# A minibinder for the putative chemotaxis protein CheY of Nitrospira japonica

Target sequence: MVVNIDALSLQACRVTPTSLSRRILVIDGDDDVRGILHDRLSALGFQVTVESDGNAGLSRLTVDQHTNPFHGLLVELFLPGLNGSAVLREVRARFPTIPVIVMADSLHVADLRQAMNAGAKEYIVKPFDSELFRRKCLSVFQE

Starting binder: SEEAEEAYRRALARLRRAGPEETLEIMEELEEVEEEGGEPSEELRQAVVRLFNENSAELLPELRRLYREEEEEEEQ

Modelled complex:
């Protein structure tokens, strides 16, 4: 069928897809922090899923990979169960197109080295203000 | 402690102009102070963290390159 380049064709091109917002997975063991991160990322226009531990996060990535894949991962370095560096290694091996931001509670060279060796795209040390968070998340997750 | 406070204050001044390699050296120096039990004021600790966070985008590519070179040399 030949698509008319008149109003119907232009209307189809101007229809905004419902999935314009990118999906971000957040893995953090602290209930209050997860809520804050969810709200901040949502305010930036992302669709946010939160998980409380590394294995739950990996399971969610696996389950959704073919039907509703994630565009980014924000993971706390120290998690209950499977720690954040192990999550990052697994993500890099199985979902190499997903950029990962690692969050840490303190600034230590060994932790930074581990995250960078595992392939983190960015690293954020707590505490951080909302402007810094916005800048890093937009830089990493919209590329 | 007074020793930790001075070390952090000096680190803060250096970090404003440090490149990636010097930033790692400064971080290692601060870790040694903390391993010996030194604790700076929370305000000074947060000032150092803020500078790192603001500069990490420029630091990370170089750090990643350095760590890759170390791995390749060890495998040889």
């Amino acid at each position: 069928m030949v698509v008319n380049i008149d109003a119907l064709s232009l209307q189809a091109c101007r229809v905004t897809p419902t999935s314009l917002s990118r999906r971000i997975l957040v893995i953090d063991g602290d209930d209050d922090v997860r809520g804050i991160l969810h709200d901040r990322l949502s305010a930036l226009g992302f669709q946010v899923t939160v998980e409380s531990d590394g294995n739950a996060g990996l399971s969610r990535l696996t389950v959704d990979q073919h039907t509703n894949p994630f565009h980014g991962l924000l993971v706390e370095l120290f998690l209950p169960g499977l720690n954040g560096s192990a999550v990052l290694r697994e993500v890099r091996a199985r979902f190499p197109t997903i950029p990962v931001i690692v969050m840490a509670d303190s600034l230590h060279v060994a932790d930074l080295r581990q995250a960078m060796n595992a392939g983190a795209k960015e690293y954020i040390v707590k505490p951080f203000d909302s402007e810094l968070f916005r800048r890093k998340c937009l830089s990493v997750f919209q590329e | 402690s007074e020793e930790a406070e001075e070390a952090y204050r000096r680190a803060l001044a250096r970090l404003r102009r440090a490149g990636p390699e010097e930033t790692l050296e400064i971080m290692e120096e601060l870790e040694e102070v903390e391993e010996e039990g030194g604790e700076p004021s929370e305000e000074l600790r947060q000032a150092v963290v803020r500078l790192f966070n603001e500069n990490s985008a420029e630091l990370l590519p170089e750090l990643r390159r350095l760590y890759r070179e170390e791995e390749e040399e060890e495998e040889q």

All structures and changes in binding described here were predicted, not measured.

## The middle of binder helix 3

Ala57Leu was expected to weaken binding relative to the starting design. The binder's Ala57 only grazed target Glu122 and Lys136. Leucine rested against Lys136, but binder Met27 lost its contact with target Leu112. A larger hydrophobic group may have gained little among these charged side chains.

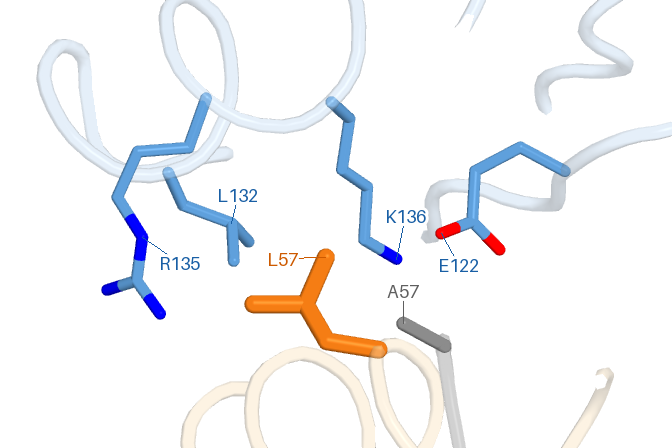
Ala57Leu near target Glu122, Leu132, Arg135 and Lys136, with the old side chain in gray, the new one in orange and target residues in blue. Here and below, any dashes link polar atoms that lie close in one sampled model; the discussion ignores those that don't recur across predictions.

For Asn53Lys, the predicted effect on binding was strongly unfavorable. Asn53 had hydrogen-bonded to the backbone of target Val125, packed against Val125 and Leu132, and bonded to Lys136 through its own backbone. With lysine, no reliable pose emerged. A long, positive side chain probably could not replace a compact amide so near target Lys136.

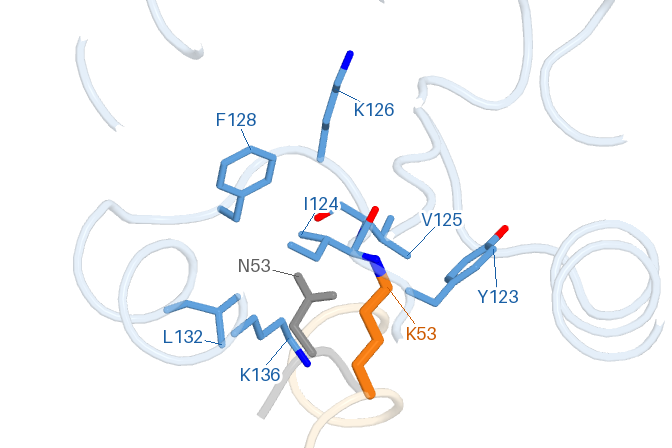
Asn53Lys, laid onto the earlier design's pose, with target Tyr123 through Lys126, Phe128, Leu132 and Lys136.

## Binder helix 2 and the patch around target Val109

Next to the parent sequence, the Glu31Leu+Glu54Leu variant was predicted to bind much worse. Glu31, in helix 2, had lain against target His108 and Val109 and hydrogen-bonded to the Val109 backbone. Leucine touched Val109 and Ala110 but could not make that bond. Position 54, in helix 3, stayed marginal to the interface. The lost polar contact was a plausible cause, though the two mutations were not separated.

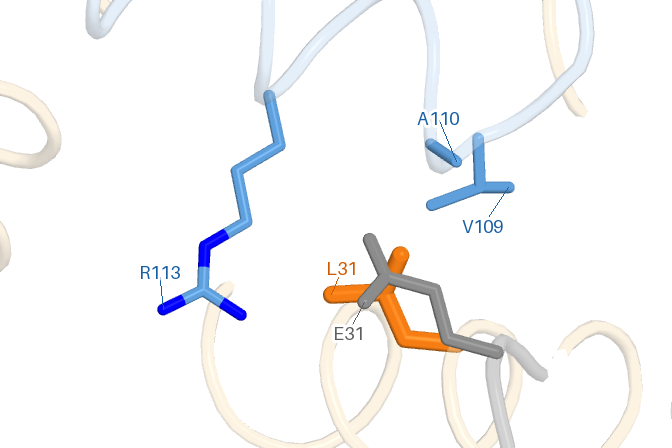
Glu31Leu with target Val109, Ala110 and Arg113, the old binder laid onto the new pose.

With Leu24Asp+Val48Ser, the prediction was looser binding. Leu24, in helix 2, had brushed target Val109 and Leu112, whereas aspartate made no lasting contact. Position 48, in helix 3, stayed at the fringe of target Leu107. Binder Met27 lost Leu107, Val109 and Leu112, while helix 1 came against Val109 and Arg113. Replacing two hydrophobic residues with polar ones may have disturbed how the binder's helices sat together.

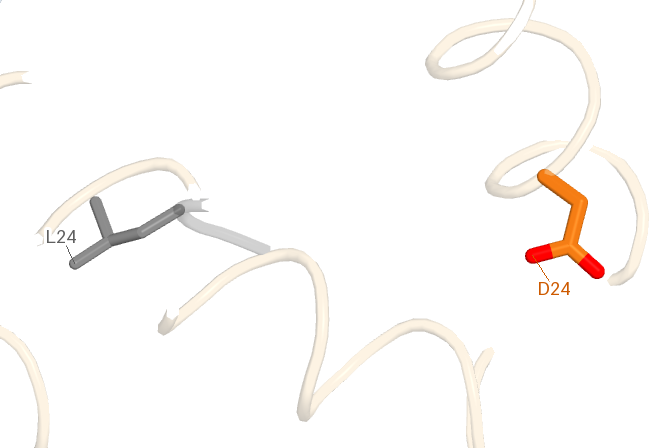
Leu24Asp, the old binder laid onto the new pose, with no target residue close enough to draw.

Met27Val+Ser56Pro was expected to weaken binding sharply. Met27 had covered target Leu107, His108, Val109 and Leu112, while the shorter valine reached only Leu107 and Val109. Proline gave up the hydrogen bonds from Ser56 to target Glu122 and Lys136, and it may also have strained helix 3. Either mutation could have contributed.

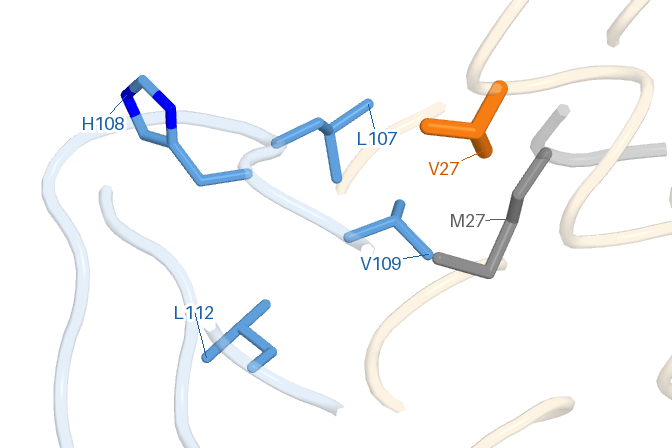
Met27Val with target Leu107, His108, Val109 and Leu112.

For Glu31Ile, the computed effect was unfavorable. Isoleucine packed against target Val109, Ala110 and Arg113, and the pose shifted. Binder Glu34 took over the His108 contact and the bond to the Val109 backbone, while Met27 lost target Leu107 and Leu112. That another glutamate stepped in suggested that this spot preferred a polar partner.

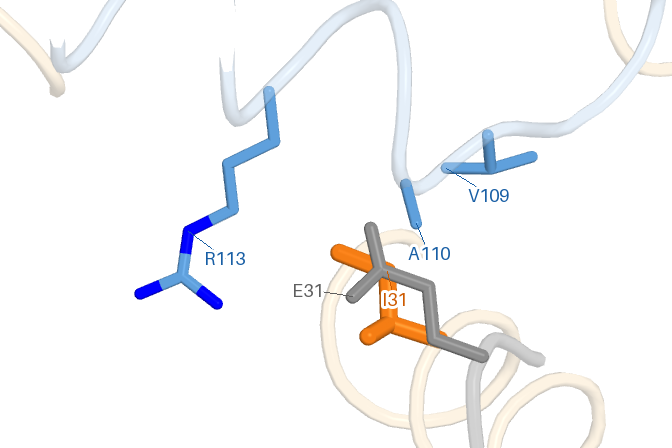
Glu31Ile with target Val109, Ala110 and Arg113, the old binder laid onto the new pose.

## The target strand from Glu122 to Val125

Compared with the parent sequence, Asn53Gln+Glu54Leu was predicted to bind far worse. Glutamine kept the bond to the target's Val125 backbone and added contacts with Tyr123 and Ile124, but the bond to Lys136 disappeared. Leu54 had no stable partner. The pose moved, pulling binder Glu31 off target His108 and the Val109 backbone. The longer amide may have displaced the binder, although Glu54Leu could have shared the blame.

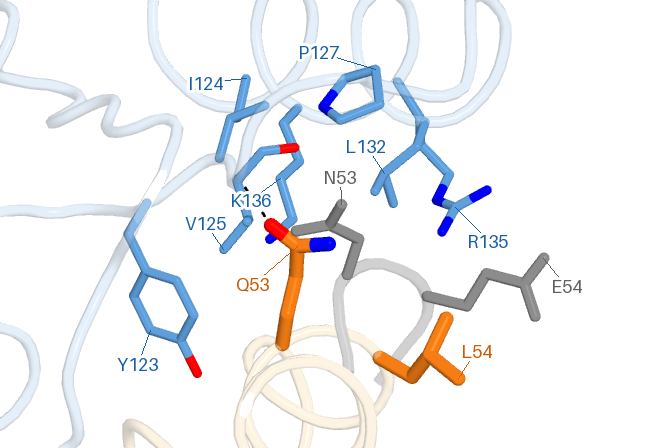
Asn53Gln+Glu54Leu with target Tyr123, Ile124, Val125, Pro127, Leu132, Arg135 and Lys136.

Introducing Ser56Thr gave tighter predicted binding. Threonine kept serine's hydrogen bonds to target Glu122 and Lys136 and added one to the Tyr123 backbone. Its methyl group may have held the hydroxyl in a useful orientation. The gain came even though binder Glu31 lost its bond to the target's Val109 backbone and Phe52 lost target Leu112. This variant became the parent sequence.

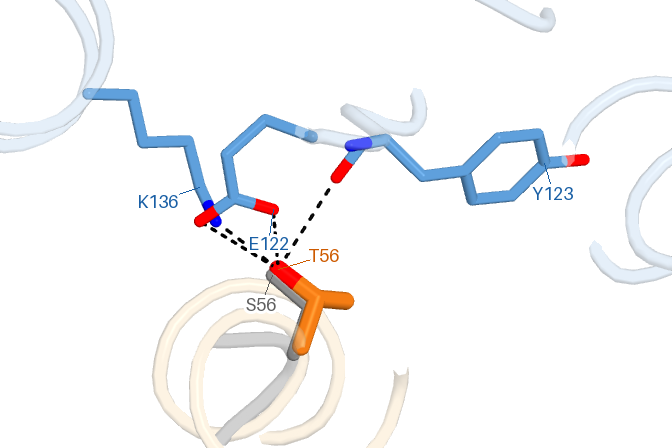
Ser56Thr with target Glu122, Tyr123 and Lys136.

## The hydrophobic patch at target Leu107

Met27Leu+Glu32Ala was expected to improve binding. Leucine kept target Leu107 and Val109 but gave up His108 and Leu112, and position 32 had no steady contact before or after. Binder Val49 gained Leu107 and Phe52 regained Leu112, while Thr56 lost its bond to Tyr123. Leucine may have let the two helices settle better on this patch, or alanine may have stabilized helix 2. Both mutations joined Ser56Thr in the parent sequence.

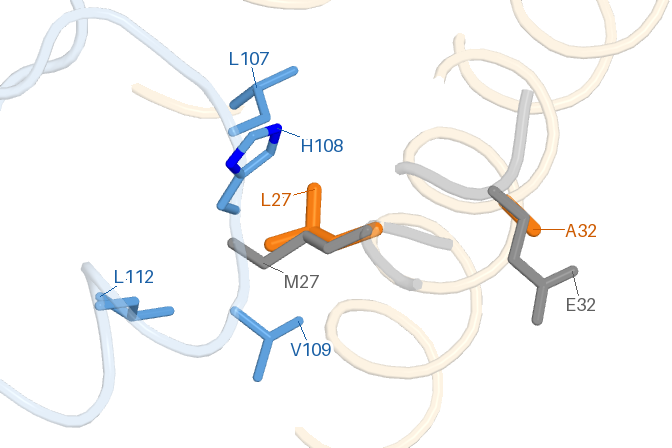
Met27Leu+Glu32Ala with target Leu107, His108, Val109 and Leu112.

## Binder helix 3 along target Leu112 to Tyr123

For Glu5Asp+Leu60Trp, the predicted effect was unfavorable. Position 5, in helix 1, stayed off the target. Leu60 had packed against target Met116, Glu122 and Tyr123, and tryptophan added Leu112, Ala115, Lys121 and a hydrogen bond to the Ala120 backbone. However, binder Arg64 came close to the like-charged target Lys121, and the salt bridges from Arg50 to target Asp129 and Glu70 to target Arg113 broke.

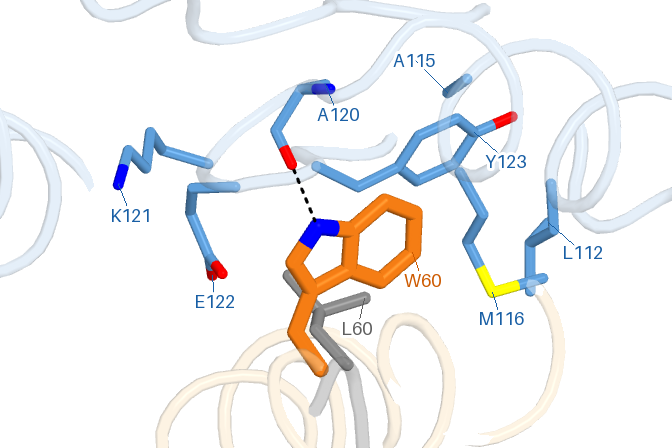
Leu60Trp with target Leu112, Ala115, Met116 and Ala120 through Tyr123.

Beside the parent sequence, Gln46Glu+Leu60Trp was modelled as binding worse. Glutamate lay against target Pro127 just as glutamine had. Tryptophan again spread more widely than leucine, bonding to the backbones of target Ala120 and Lys121. Binder Arg64 again approached Lys121, and Thr56 lost its bond to target Glu122.

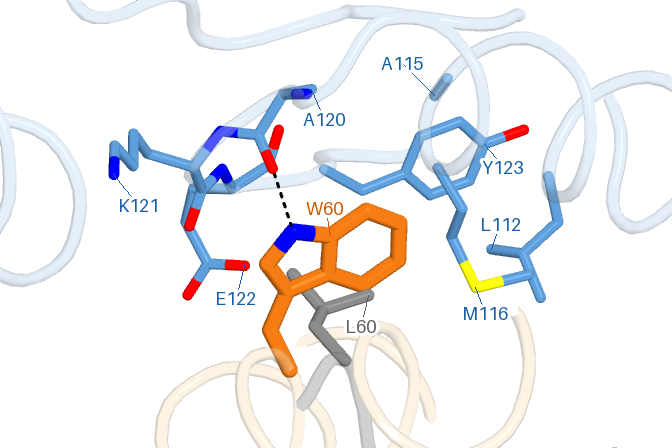
Leu60Trp among target Leu112, Ala115, Met116 and Ala120 through Tyr123.

With Leu30Val+Tyr67Lys, predicted binding became much looser. Leu30, in helix 2, had only skimmed target Leu107, and valine lost even that. Tyr67 had lain across target Arg113, Met116 and Asn117, whereas lysine reached only Asn117. The salt bridges from binder Arg50 and Glu70 also broke. Trading a broad ring for a positive charge near Arg113 was a likely cause, though it was not tested alone.

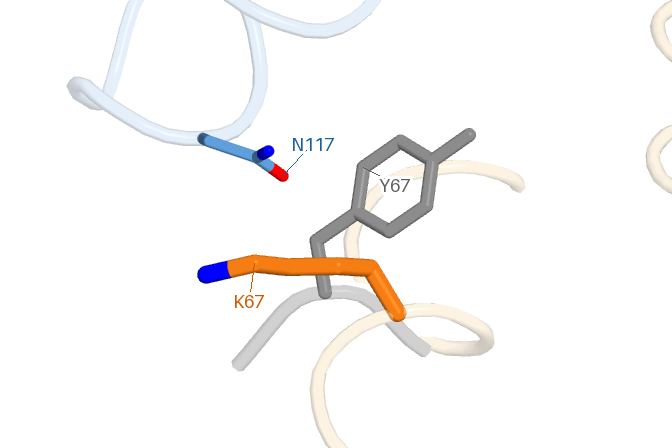
Tyr67Lys with target Asn117, the old binder laid onto the new pose.

Glu31Gln+Leu60Trp was expected to weaken binding. Glutamine stayed against target His108 and restored the bond to the Val109 backbone. Tryptophan made its broad set of contacts, but binder Arg64 again sat near target Lys121 and Thr56 lost target Glu122. Recovering the helix 2 bond was evidently not enough to offset these changes.

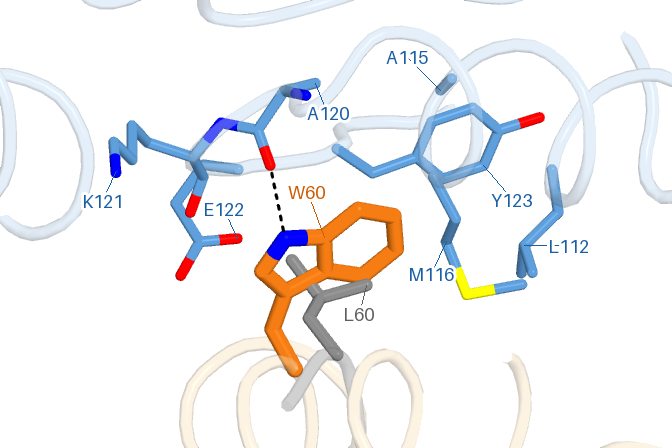
Leu60Trp beside target Leu112, Ala115, Met116 and Ala120 through Tyr123.

For Leu60Trp+Tyr67Glu, the computed effect was unfavorable. Glutamate kept tyrosine's packing partners and added a salt bridge to target Arg113 and a hydrogen bond to Asn117. With tryptophan bonded to the target's Ala120 backbone, binder Arg64 lost its own bond there and neared Lys121. The loss was smaller than in the variant carrying Lys67, consistent with an acid suiting this site better than a base, though the accompanying mutations differed.

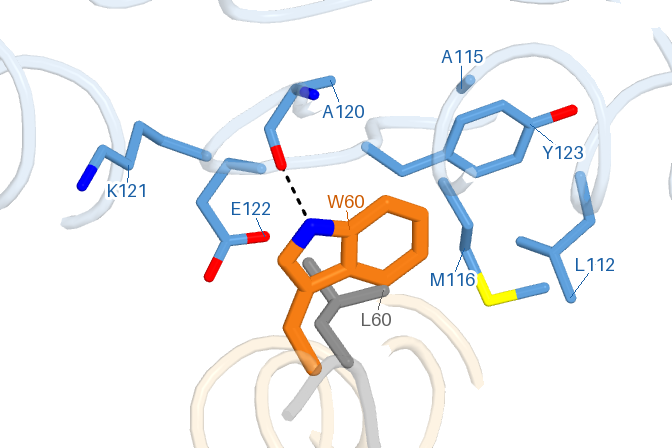
Leu60Trp against target Leu112, Ala115, Met116 and Ala120 through Tyr123.

Relative to the parent sequence, Val48Ile+Leu60Trp was predicted to bind worse. Isoleucine, like valine, hardly reached target Leu107, and the neighboring Val49 lost its hold on that residue. Tryptophan once more bonded to the target's Ala120 backbone, with binder Arg64 close to Lys121.

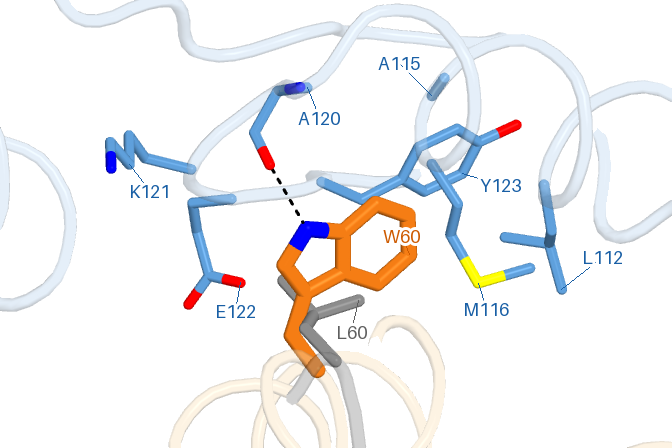
Leu60Trp near target Leu112, Ala115, Met116 and Ala120 through Tyr123.

Introducing Leu63Gln+Glu71Asp gave much looser predicted binding. Leu63 had packed against target Leu112, and Glu71 had grazed Asn117. Neither replacement held a contact. Farther along the helix, binder Val49 lost target Leu107, and Asn53 lost its packing against Ile124 and Val125. Removing a hydrophobic partner for Leu112 seemed the likelier cause, but the mutations were not separated.

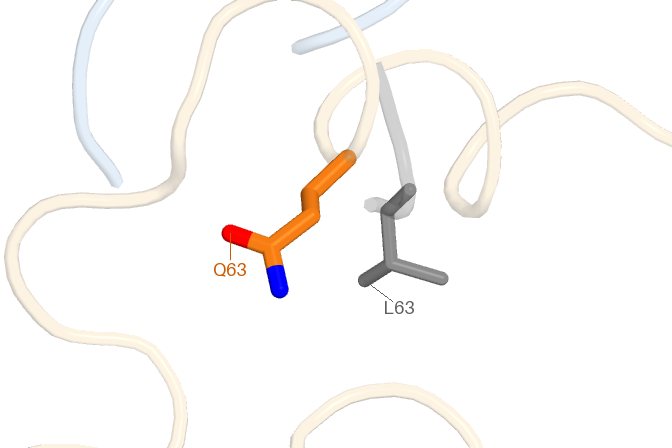
Leu63Gln, the old binder laid onto the new pose, with no target residue close enough to draw.

Leu60Trp alone was expected to weaken binding. The ring added target Leu112, Ala115, Lys121 and the Ala120 backbone bond, yet binder Leu24 lost target Val109, Asn53 lost Ile124 and Thr56 lost Glu122. Tryptophan was thus enough to account for the losses in the paired variants that carried it. All of them placed binder Arg64 near target Lys121, suggesting that the bulky ring reseated helix 3 at the cost of charge repulsion.

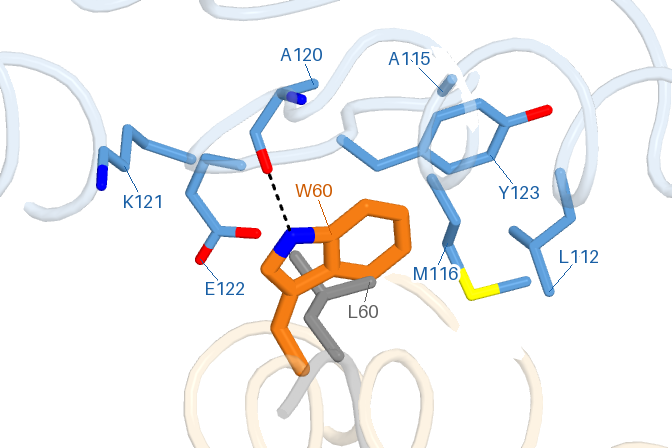
Leu60Trp alone, with target Leu112, Ala115, Met116 and Ala120 through Tyr123.

For Glu70Tyr, the predicted effect was roughly neutral. The salt bridge from Glu70 to target Arg113 disappeared, and tyrosine found no lasting partner. Binder Thr56 regained the target's Tyr123 backbone and Leu63 regained Met116. Either these contacts compensated or the peripheral bridge contributed little. The parent sequence was kept.

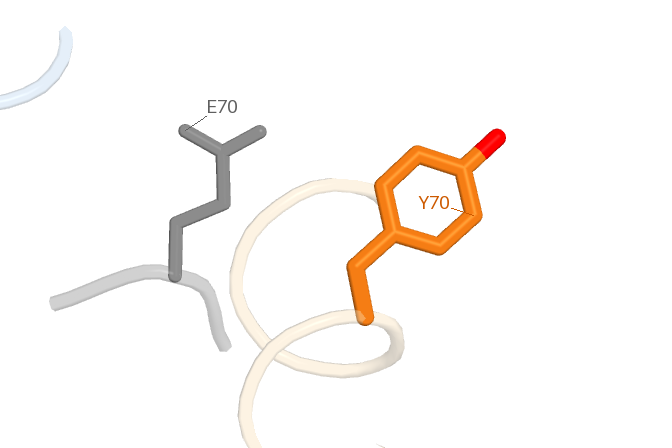
Glu70Tyr, the old binder laid onto the new pose, with no target residue close enough to draw.

## The whole interface

The best design carried Met27Leu+Glu32Ala+Ser56Thr. It was predicted to bind better than the starting design, with a confidently modelled interface.

Final binder: SEEAEEAYRRALARLRRAGPEETLEILEELEAVEEEGGEPSEELRQAVVRLFNENTAELLPELRRLYREEEEEEEQ

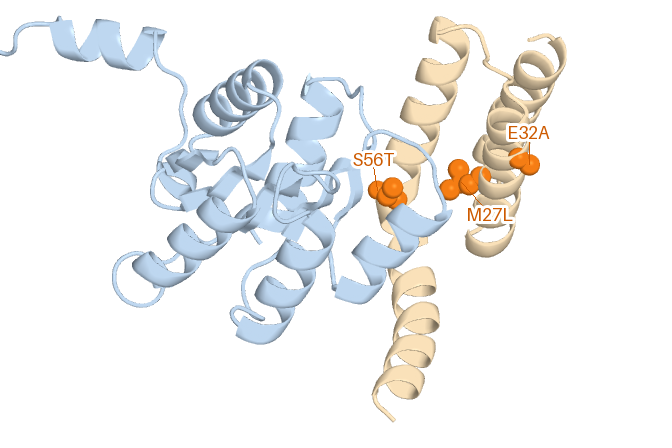
The final complex, with the target in pale blue, the binder in pale orange and side chains that differ from the start as orange spheres.

The predictions favored compact polar side chains facing the target strand: Asn53 for the Val125 backbone, and Thr56 for Glu122 and Lys136. They also favored hydrophobic cover for target Leu107, Val109, Leu112 and Met116, supplied by binder Leu24, Leu27, Leu60 and Leu63. Binder Val49 and Phe52 completed this surface, and Arg50 paired with target Asp129, though none of these was varied. Glutamate fared better than isoleucine at position 31, and Tyr67 provided a broad face for target Arg113, Met116 and Asn117. The salt bridge from Glu70 appeared dispensable.

Single mutations argued against lysine at 53, leucine at 57 and tryptophan at 60, despite the ring's extra contacts. Paired mutations suggested, less firmly, avoiding glutamine at 53, proline at 56, a positive charge at 67 and polar replacements at 24, 48 or 63. Overall, the predictions favored modest changes in shape that preserved each position's chemistry and the seating of both helices.